Side-chain replacements in a nanobody designed against a DUF2188 protein

The target was a small DUF2188 domain-containing protein from Bacteroidaceae. Its modelled binding site consisted mainly of strands and adjoining loops, with an aromatic patch amid polar and charged residues.

Target sequence: MKTYDIYFSDGSSSDNKGFFIRTEEKAIRMAEDMLVKGNSYIEDYAGGTISVVDSEGNTVWSKPIPVQ

Starting nanobody (VHH): QVQLQESGGGLVQAGGSLRLSCAASGSGLRIYAMGWYRQAPGKEREFVAAIFSDGATSYADSVKGRFTISRDNAKNTVYLQMNSLKPEDTAVYYCAVQLESDPDLMYWGQGTQVTVSS

Modelled complex:
């Protein structure tokens, strides 16, 4: 089955949460919630990109992370 | 709170096999998912495989048909059988565990080196 994770990138570095998320819809909701609430990844990657990547390596959703 | 013990890495020739193990310990563990990520020098950490508490499995395309993930629920241990290894599989392999009680937190192992020589 496909699973999903959440990635953060600034164009030169990237990191991921390492989640094993079973649906695309849940992964997108979690990523959008992080953008609203903030966390250390959002702070560290401000000005970059948050994305949902499936287990096949495809980016299925992305948004810019606001600069603070 | 959760301790992860990884083992099974090493040096192997292309076409060979290795079996990675990761045992999770701690009081009151209710594990939602266990699995593996890997990271080669200068590359992003990438998903390898996961197994869920209901037995469902997921694999990265690059390892399908060559790697098999399994678990021993009594021991809270996940195994990754890696067959037909290629030089491209060379990386540090990280065990990752996700608990039911704390869905926003992933526990990571310290990593084990797998080196596949051609």
């Amino acid at each position: 089955m496909k699973t999903y994770d959440i990635y953060f990138s600034d164009g030169s570095s990237s990191d991921n949460k390492g989640f094993f998320i079973r649906t695309e819809e849940k992964a997108i909701r979690m990523a959008e919630d992080m953008l609203v609430k903030g966390n250390s990844y959002i702070e560290d990657y401000a000005g970059g990109t948050i994305s949902v990547v499936d287990s096949e390596g495809n980016t299925v959703w992305s948004k810019p992370i606001p600069v603070q | 709170q959760v301790q992860l013990q990884e083992s099974g890495g090493g040096l192997v020739q292309a076409g060979g096999s290795l079996r990675l193990s990761c045992a999770a310990s701690g009081s009151g563990l209710r594990i939602y998912a266990m699995g593996w990520y890997r990271q080669a020098p200068g590359k992003e950490r990438e998903f390898v495989a996961a197994i869920f508490s209901d037995g469902a499995t997921s694999y990265a395309d690059s390892v399908k048909g060559r790697f098999t993930i399994s678990r021993d629920n009594a021991k809270n241990t996940v195994y990754l059988q890696m067959n037909s290894l290629k030089p491209e599989d060379t990386a540090v392999y990280y065990c990752a565990v996700q608990l039911e009680s704390d869905p926003d937190l992933m526990y990571w192992g310290q990593g084990t080196q797998v080196t596949v020589s051609s």

All structures were computed, and each effect on binding was judged from a prediction model's scoring of the interface, not measured. Numbering is sequential along each chain rather than by an antibody scheme, and residues belong to the binder unless assigned to the target.

In the starting design, A33, Y37, F47, A50, F52, A96 and M106 surrounded target F20, so both the framework and the three complementarity-determining regions (CDRs) took part. Each candidate was made from, and compared with, the best design so far.

1. The first candidate combined A33→W and G35→Y in CDR1 with S58→Q in CDR2. A33 had rested on target F20 and G35 had grazed it, while S58 had hydrogen-bonded to target T3, S55 and the M1 backbone. Predicted affinity fell sharply, and no reliable pose emerged. Two added rings may have crowded target F20, although the loss of serine's bonds could also have been responsible.

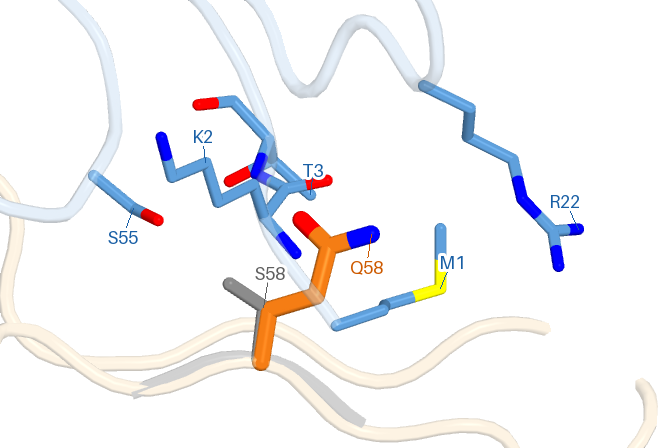
S58→Q is overlaid on the earlier pose, with the old side chain gray, the new one orange and target M1, K2, T3, R22 and S55 blue. Here and below, any dashes link polar atoms that lie close in one sampled model; a bond that most other predictions lack is treated as absent in the text.

2. The replacements were M34→A, F52→R and D104→Y. F52 in CDR2 had lain against target T3, F20 and R22, whereas M34 in CDR1 and D104 in CDR3 had made only marginal contact. The candidate was far inferior by the score and could not be placed confidently. Arginine plausibly removed aromatic packing while bringing a like charge near target R22.

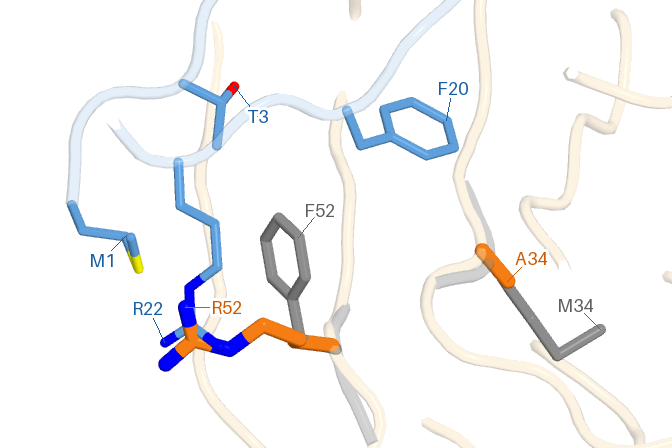
F52→R and M34→A are overlaid on the earlier pose beside target M1, T3, F20 and R22.

3. S58→K was paired with D104→I. S58 had bonded to target M1, T3 and S55, and D104 had skimmed target K17, F19 and M30. Predicted binding was greatly reduced, with no dependable complex. Lysine was probably too long to reproduce the close bonds of serine's hydroxyl, though its effect was not isolated.

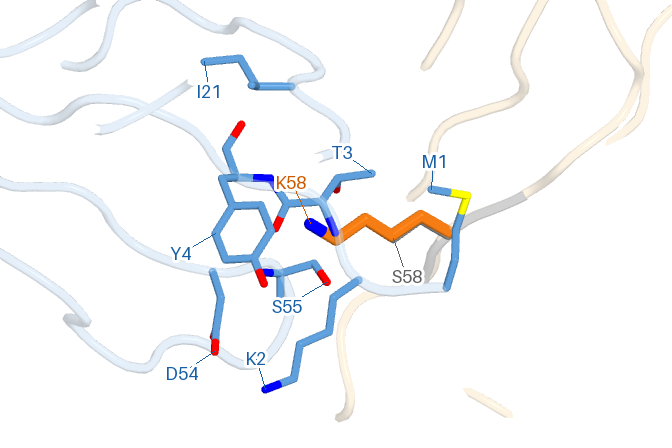
S58→K is overlaid on the earlier pose among target residues including M1, K2, T3 and S55.

4. This candidate carried G35→R, A50→K and S58→E. A50 in CDR2 had packed against target F20, with G35 nearby and S58 at the target's N-terminus. Predicted affinity fell steeply, and the pose was unresolved. Burying long, charged side chains beside a phenyl ring would be expected to cost both space and hydration.

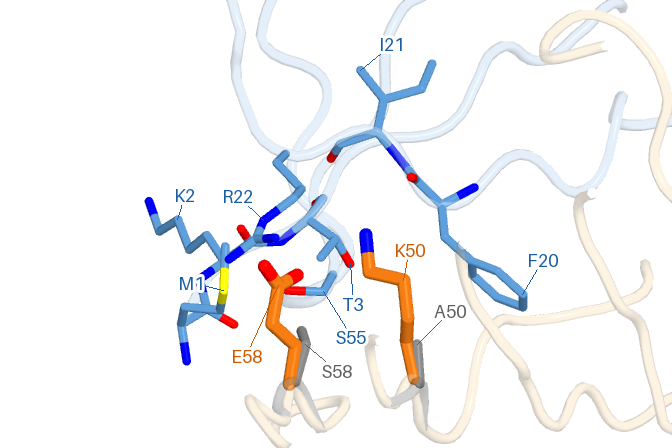
S58→E and A50→K are overlaid on the earlier pose near target M1, T3, F20, R22 and S55.

5. A96→Y and Q98→V both lay in CDR3. A96 had touched target F20, and Q98 had hydrogen-bonded to that residue's backbone. By the score, the pair was far inferior, and it gave no trustworthy pose. Valine cannot form a side-chain hydrogen bond, and tyrosine may have overfilled the space that alanine occupied.

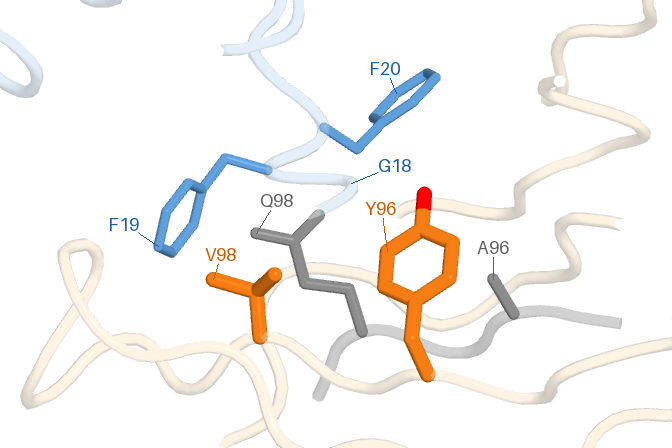
A96→Y and Q98→V are shown with target G18, F19 and F20.

6. Y32→F in CDR1 accompanied F52→M. Y32 had only brushed target F20 and R22, while F52 had packed against both. Predicted binding was much reduced, and the binder's placement was uncertain. Methionine is also hydrophobic, so the flat ring of F52 may have mattered, although the missing Y32 hydroxyl could not be excluded as a cause.

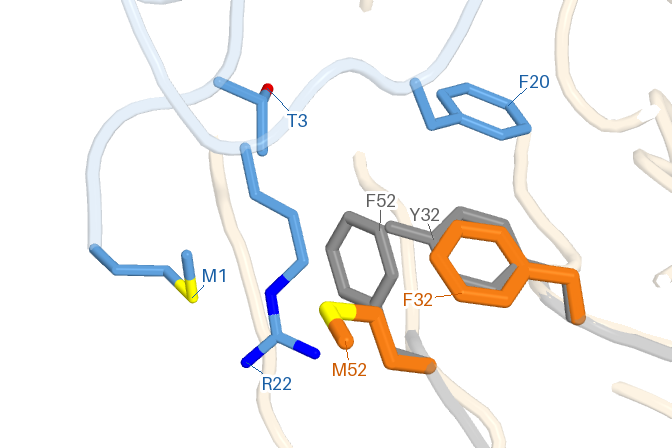
F52→M and Y32→F are overlaid on the earlier pose with target M1, T3, F20 and R22.

7. The next replacements were F52→E and, in CDR3, P103→K. F52 had covered target T3, F20 and R22, and P103 had scarcely reached target F19. Predicted affinity fell markedly, leaving no reliable contacts to inspect. Glutamate could in principle pair with target R22, but any such attraction apparently did not make up for the changes.

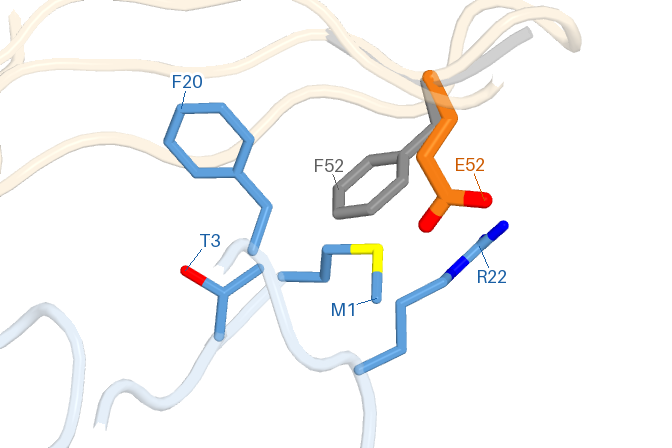
F52→E is overlaid on the earlier pose beside target M1, T3, F20 and R22.

8. D54→S and S58→D moved a negative charge along CDR2. D54 had formed a salt bridge with target R22, and S58 had bonded to target M1, T3 and S55. The candidate proved far inferior by the score and had no settled pose. Serine cannot keep the salt bridge, and aspartate cannot donate a hydrogen bond as a hydroxyl does, so either change may have contributed.

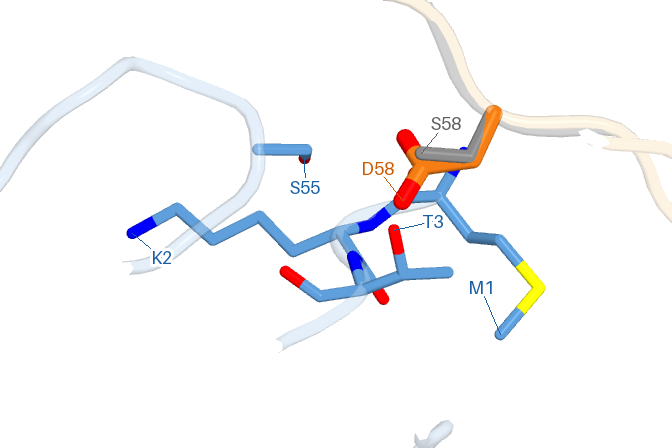
S58→D is overlaid on the earlier pose near target M1, K2, T3 and S55.

9. D54→S was next combined with S58→G, again altering the partners of target R22 and the target's N-terminus. Predicted binding was heavily reduced, without a credible complex. Glycine adds neither bulk nor charge, which suggested that lost polar contacts or a looser backbone mattered here.

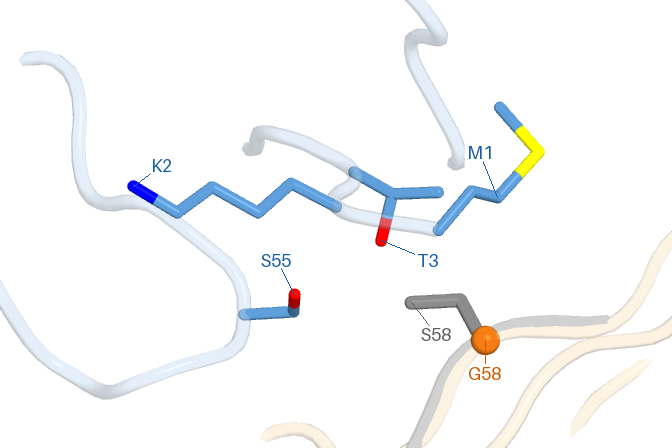
S58→G is overlaid on the earlier pose with target M1, K2, T3 and S55.

10. G35→K and S58→K introduced two lysines. G35 had sat at the edge of target F20, and S58 had bonded to target M1, T3 and S55. Predicted affinity fell substantially, and no pose was well supported. Both positions may have lacked room for a long, charged side chain.

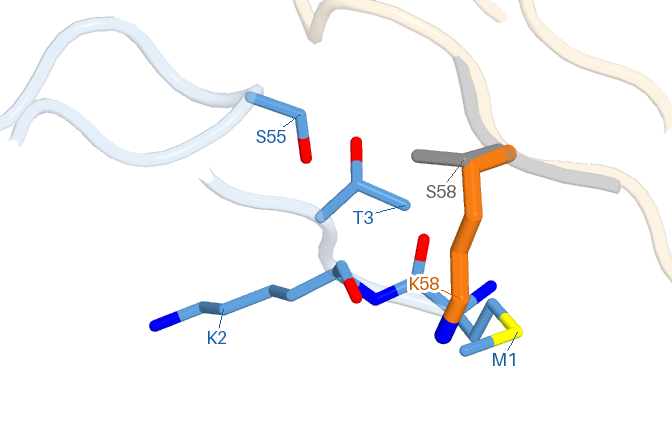
S58→K is overlaid on the earlier pose beside target M1, K2, T3 and S55.

11. This candidate contained D54→Y, T57→V and P103→V. D54 had paired with target R22, T57 in CDR2 had bonded backbone to backbone with target M1, and P103 had grazed target F19. It was far inferior by the score, and its orientation was undetermined. Loss of the salt bridge was a plausible cause, since a backbone bond does not strictly require threonine.

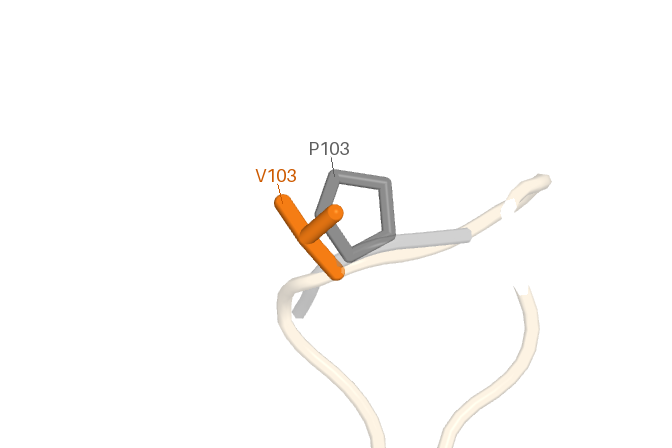
P103→V is shown with no target residue near enough to be drawn.

12. T57→I was combined with P103→E and M106→P. T57 had made its backbone bond to target M1, P103 had brushed target F19, and M106 in CDR3 had lain across target G18, F19 and F20. Predicted affinity rose sharply, and all three replacements were carried forward in the best design so far. P106 packed against target K17, G18 and F19, while I57 hardly touched target M1 and E103 made no persistent contact. Q98 gained packing with target F19 and F20, as did F52 with target M1. Some contacts lapsed, including the bond from S58 to target T3. A compact residue at 106 may have let CDR3 settle against the target loop, but no replacement was tested alone.

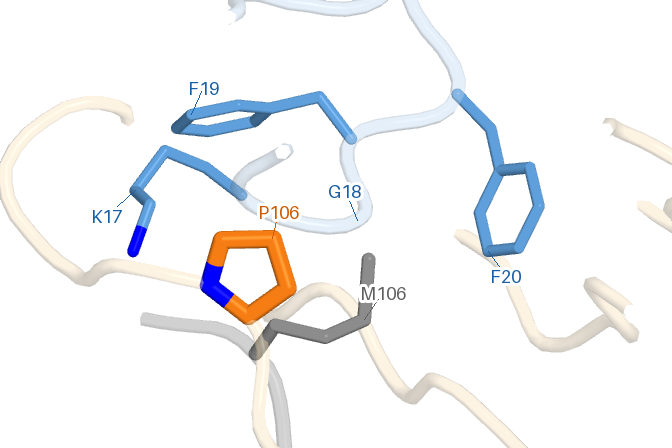
M106→P is shown with target K17, G18, F19 and F20.

13. The replacements were M34→I, D54→Q and A96→T. M34 had lightly touched target F20, D54 had bridged to target R22, and A96 had rested on target G18 and F20. Predicted binding was greatly reduced, and no reliable pose was found. Neutralising position 54 or adding a branched side chain at 96 could each have explained this.

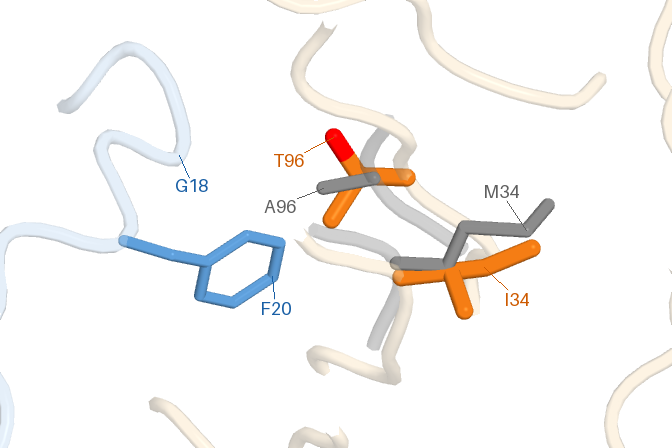
A96→T and M34→I are shown with target G18 and F20.

14. Y32→N, E103→P and P106→V were made together. Y32 had skimmed target F20 and R22, E103 had lacked a stable partner, and P106 had contacted target K17, G18 and F19. The candidate was inferior by the score. V106 packed against target G18 and F20, and I57 formed the backbone bond to target M1. However, F47 lost its packing with target F20, and Q98 lost both its bond to that residue and its packing with target F19. Valine may have disturbed the fit around the aromatic patch, though the other replacements could have contributed.

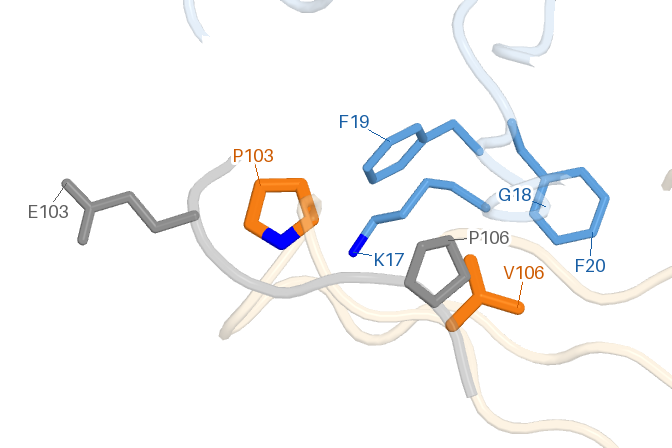
P106→V and E103→P are shown with target K17, G18, F19 and F20.

15. S58→E was paired with D102→L in CDR3. S58 had bonded to the target M1 backbone, and D102 had formed a salt bridge with target K26 while touching target M30. Predicted affinity fell steeply. E58 packed against target M1 and T3, and L102 against target K26 and M30, but both polar interactions were gone, and F52 lost contact with target M1. Packing alone appeared to be a poor substitute for those bonds.

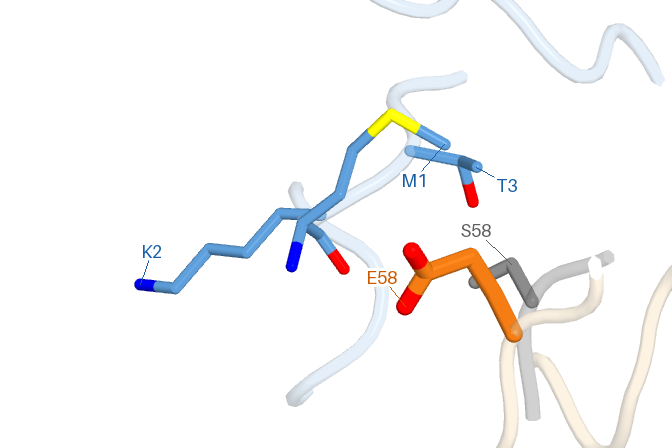
S58→E is shown with target M1, K2 and T3.

16. Y59→R in CDR2 accompanied P106→G. Y59 had made no lasting contact, and P106 had lain against target K17, G18 and F19. Predicted binding was greatly improved, and this candidate became the best design so far. R59 only grazed target E56, as G106 did target F19. In the framework, W108 gained a hydrogen bond to the target N16 backbone, and E44 regained packing with target S14. Q98 lost packing with target F20, and L105 with target F19 and Y41. Glycine may have let the framework sit closer, and arginine may have offset the negative charge where D61 met target E56, but the two effects were not separated.

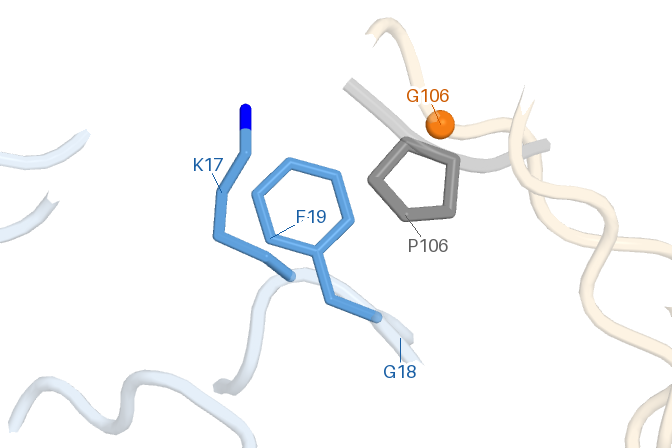
P106→G is shown with target K17, G18 and F19.

17. This candidate combined F52→P with D104→E and L105→V in CDR3. F52 had spanned target M1, T3, F20 and R22, while the other two had just reached target F19. It was far inferior by the score. P52 retained only target R22, and E104 touched target M30 but approached the like charge of target D33. W108 lost its bond to target N16, and D61 its packing with target E56. Removal of the ring was a likely cause, consistent with every other replacement of F52, and repulsion may have added to it.

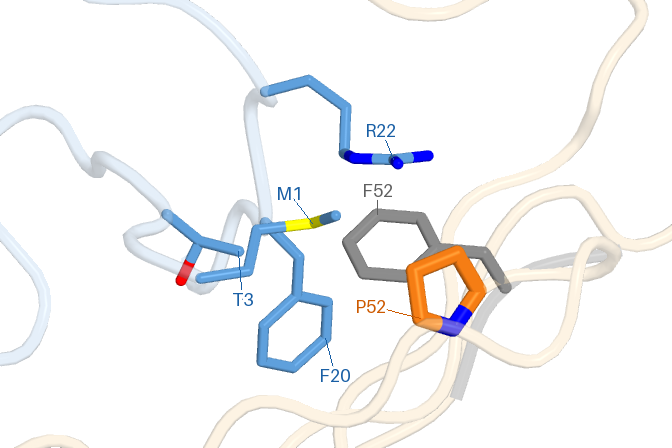
F52→P is shown with target M1, T3, F20 and R22.

The best design overall was candidate 16, which was far superior to the start by the score and had a confidently predicted interface. It differed from the start by T57→I, Y59→R, P103→E and M106→G.

Final sequence: QVQLQESGGGLVQAGGSLRLSCAASGSGLRIYAMGWYRQAPGKEREFVAAIFSDGAISRADSVKGRFTISRDNAKNTVYLQMNSLKPEDTAVYYCAVQLESDEDLGYWGQGTQVTVSS

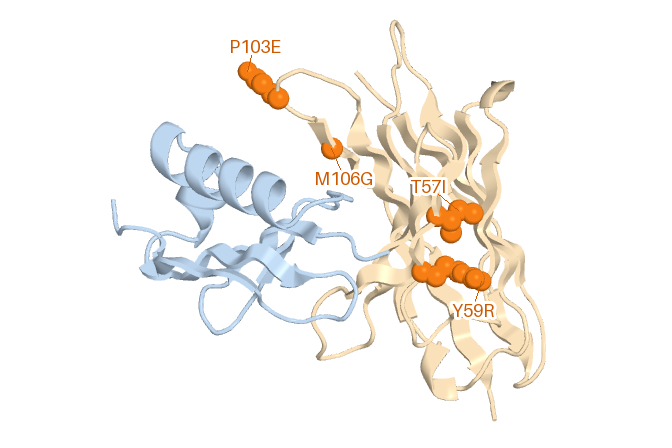
The whole final complex is shown with the target pale blue, the binder pale orange and the side chains that differ from the start as orange spheres.

Taken together, the predictions favored a binder that enclosed target F20 with small residues (A33, A50 and A96) and aromatic ones (Y37, F47 and F52). Around this core they favored an acidic D54 opposite target R22, a short hydroxyl at S58 for the target M1 backbone, and an amide at Q98 for the target F20 backbone. The framework, which was never varied, supplied further polar contacts: Y37 to target D5, E44 to target S14, R45 to target Y7, D15 and N16, and W108 to target N16. Both gains included a smaller residue at 106, alongside changes at the margin of the interface. The predictions disfavored candidates that added bulk or charge around target F20, removed the ring at 52, or replaced D54 or S58. Because every candidate carried several replacements, these preferences for individual positions remained inferences.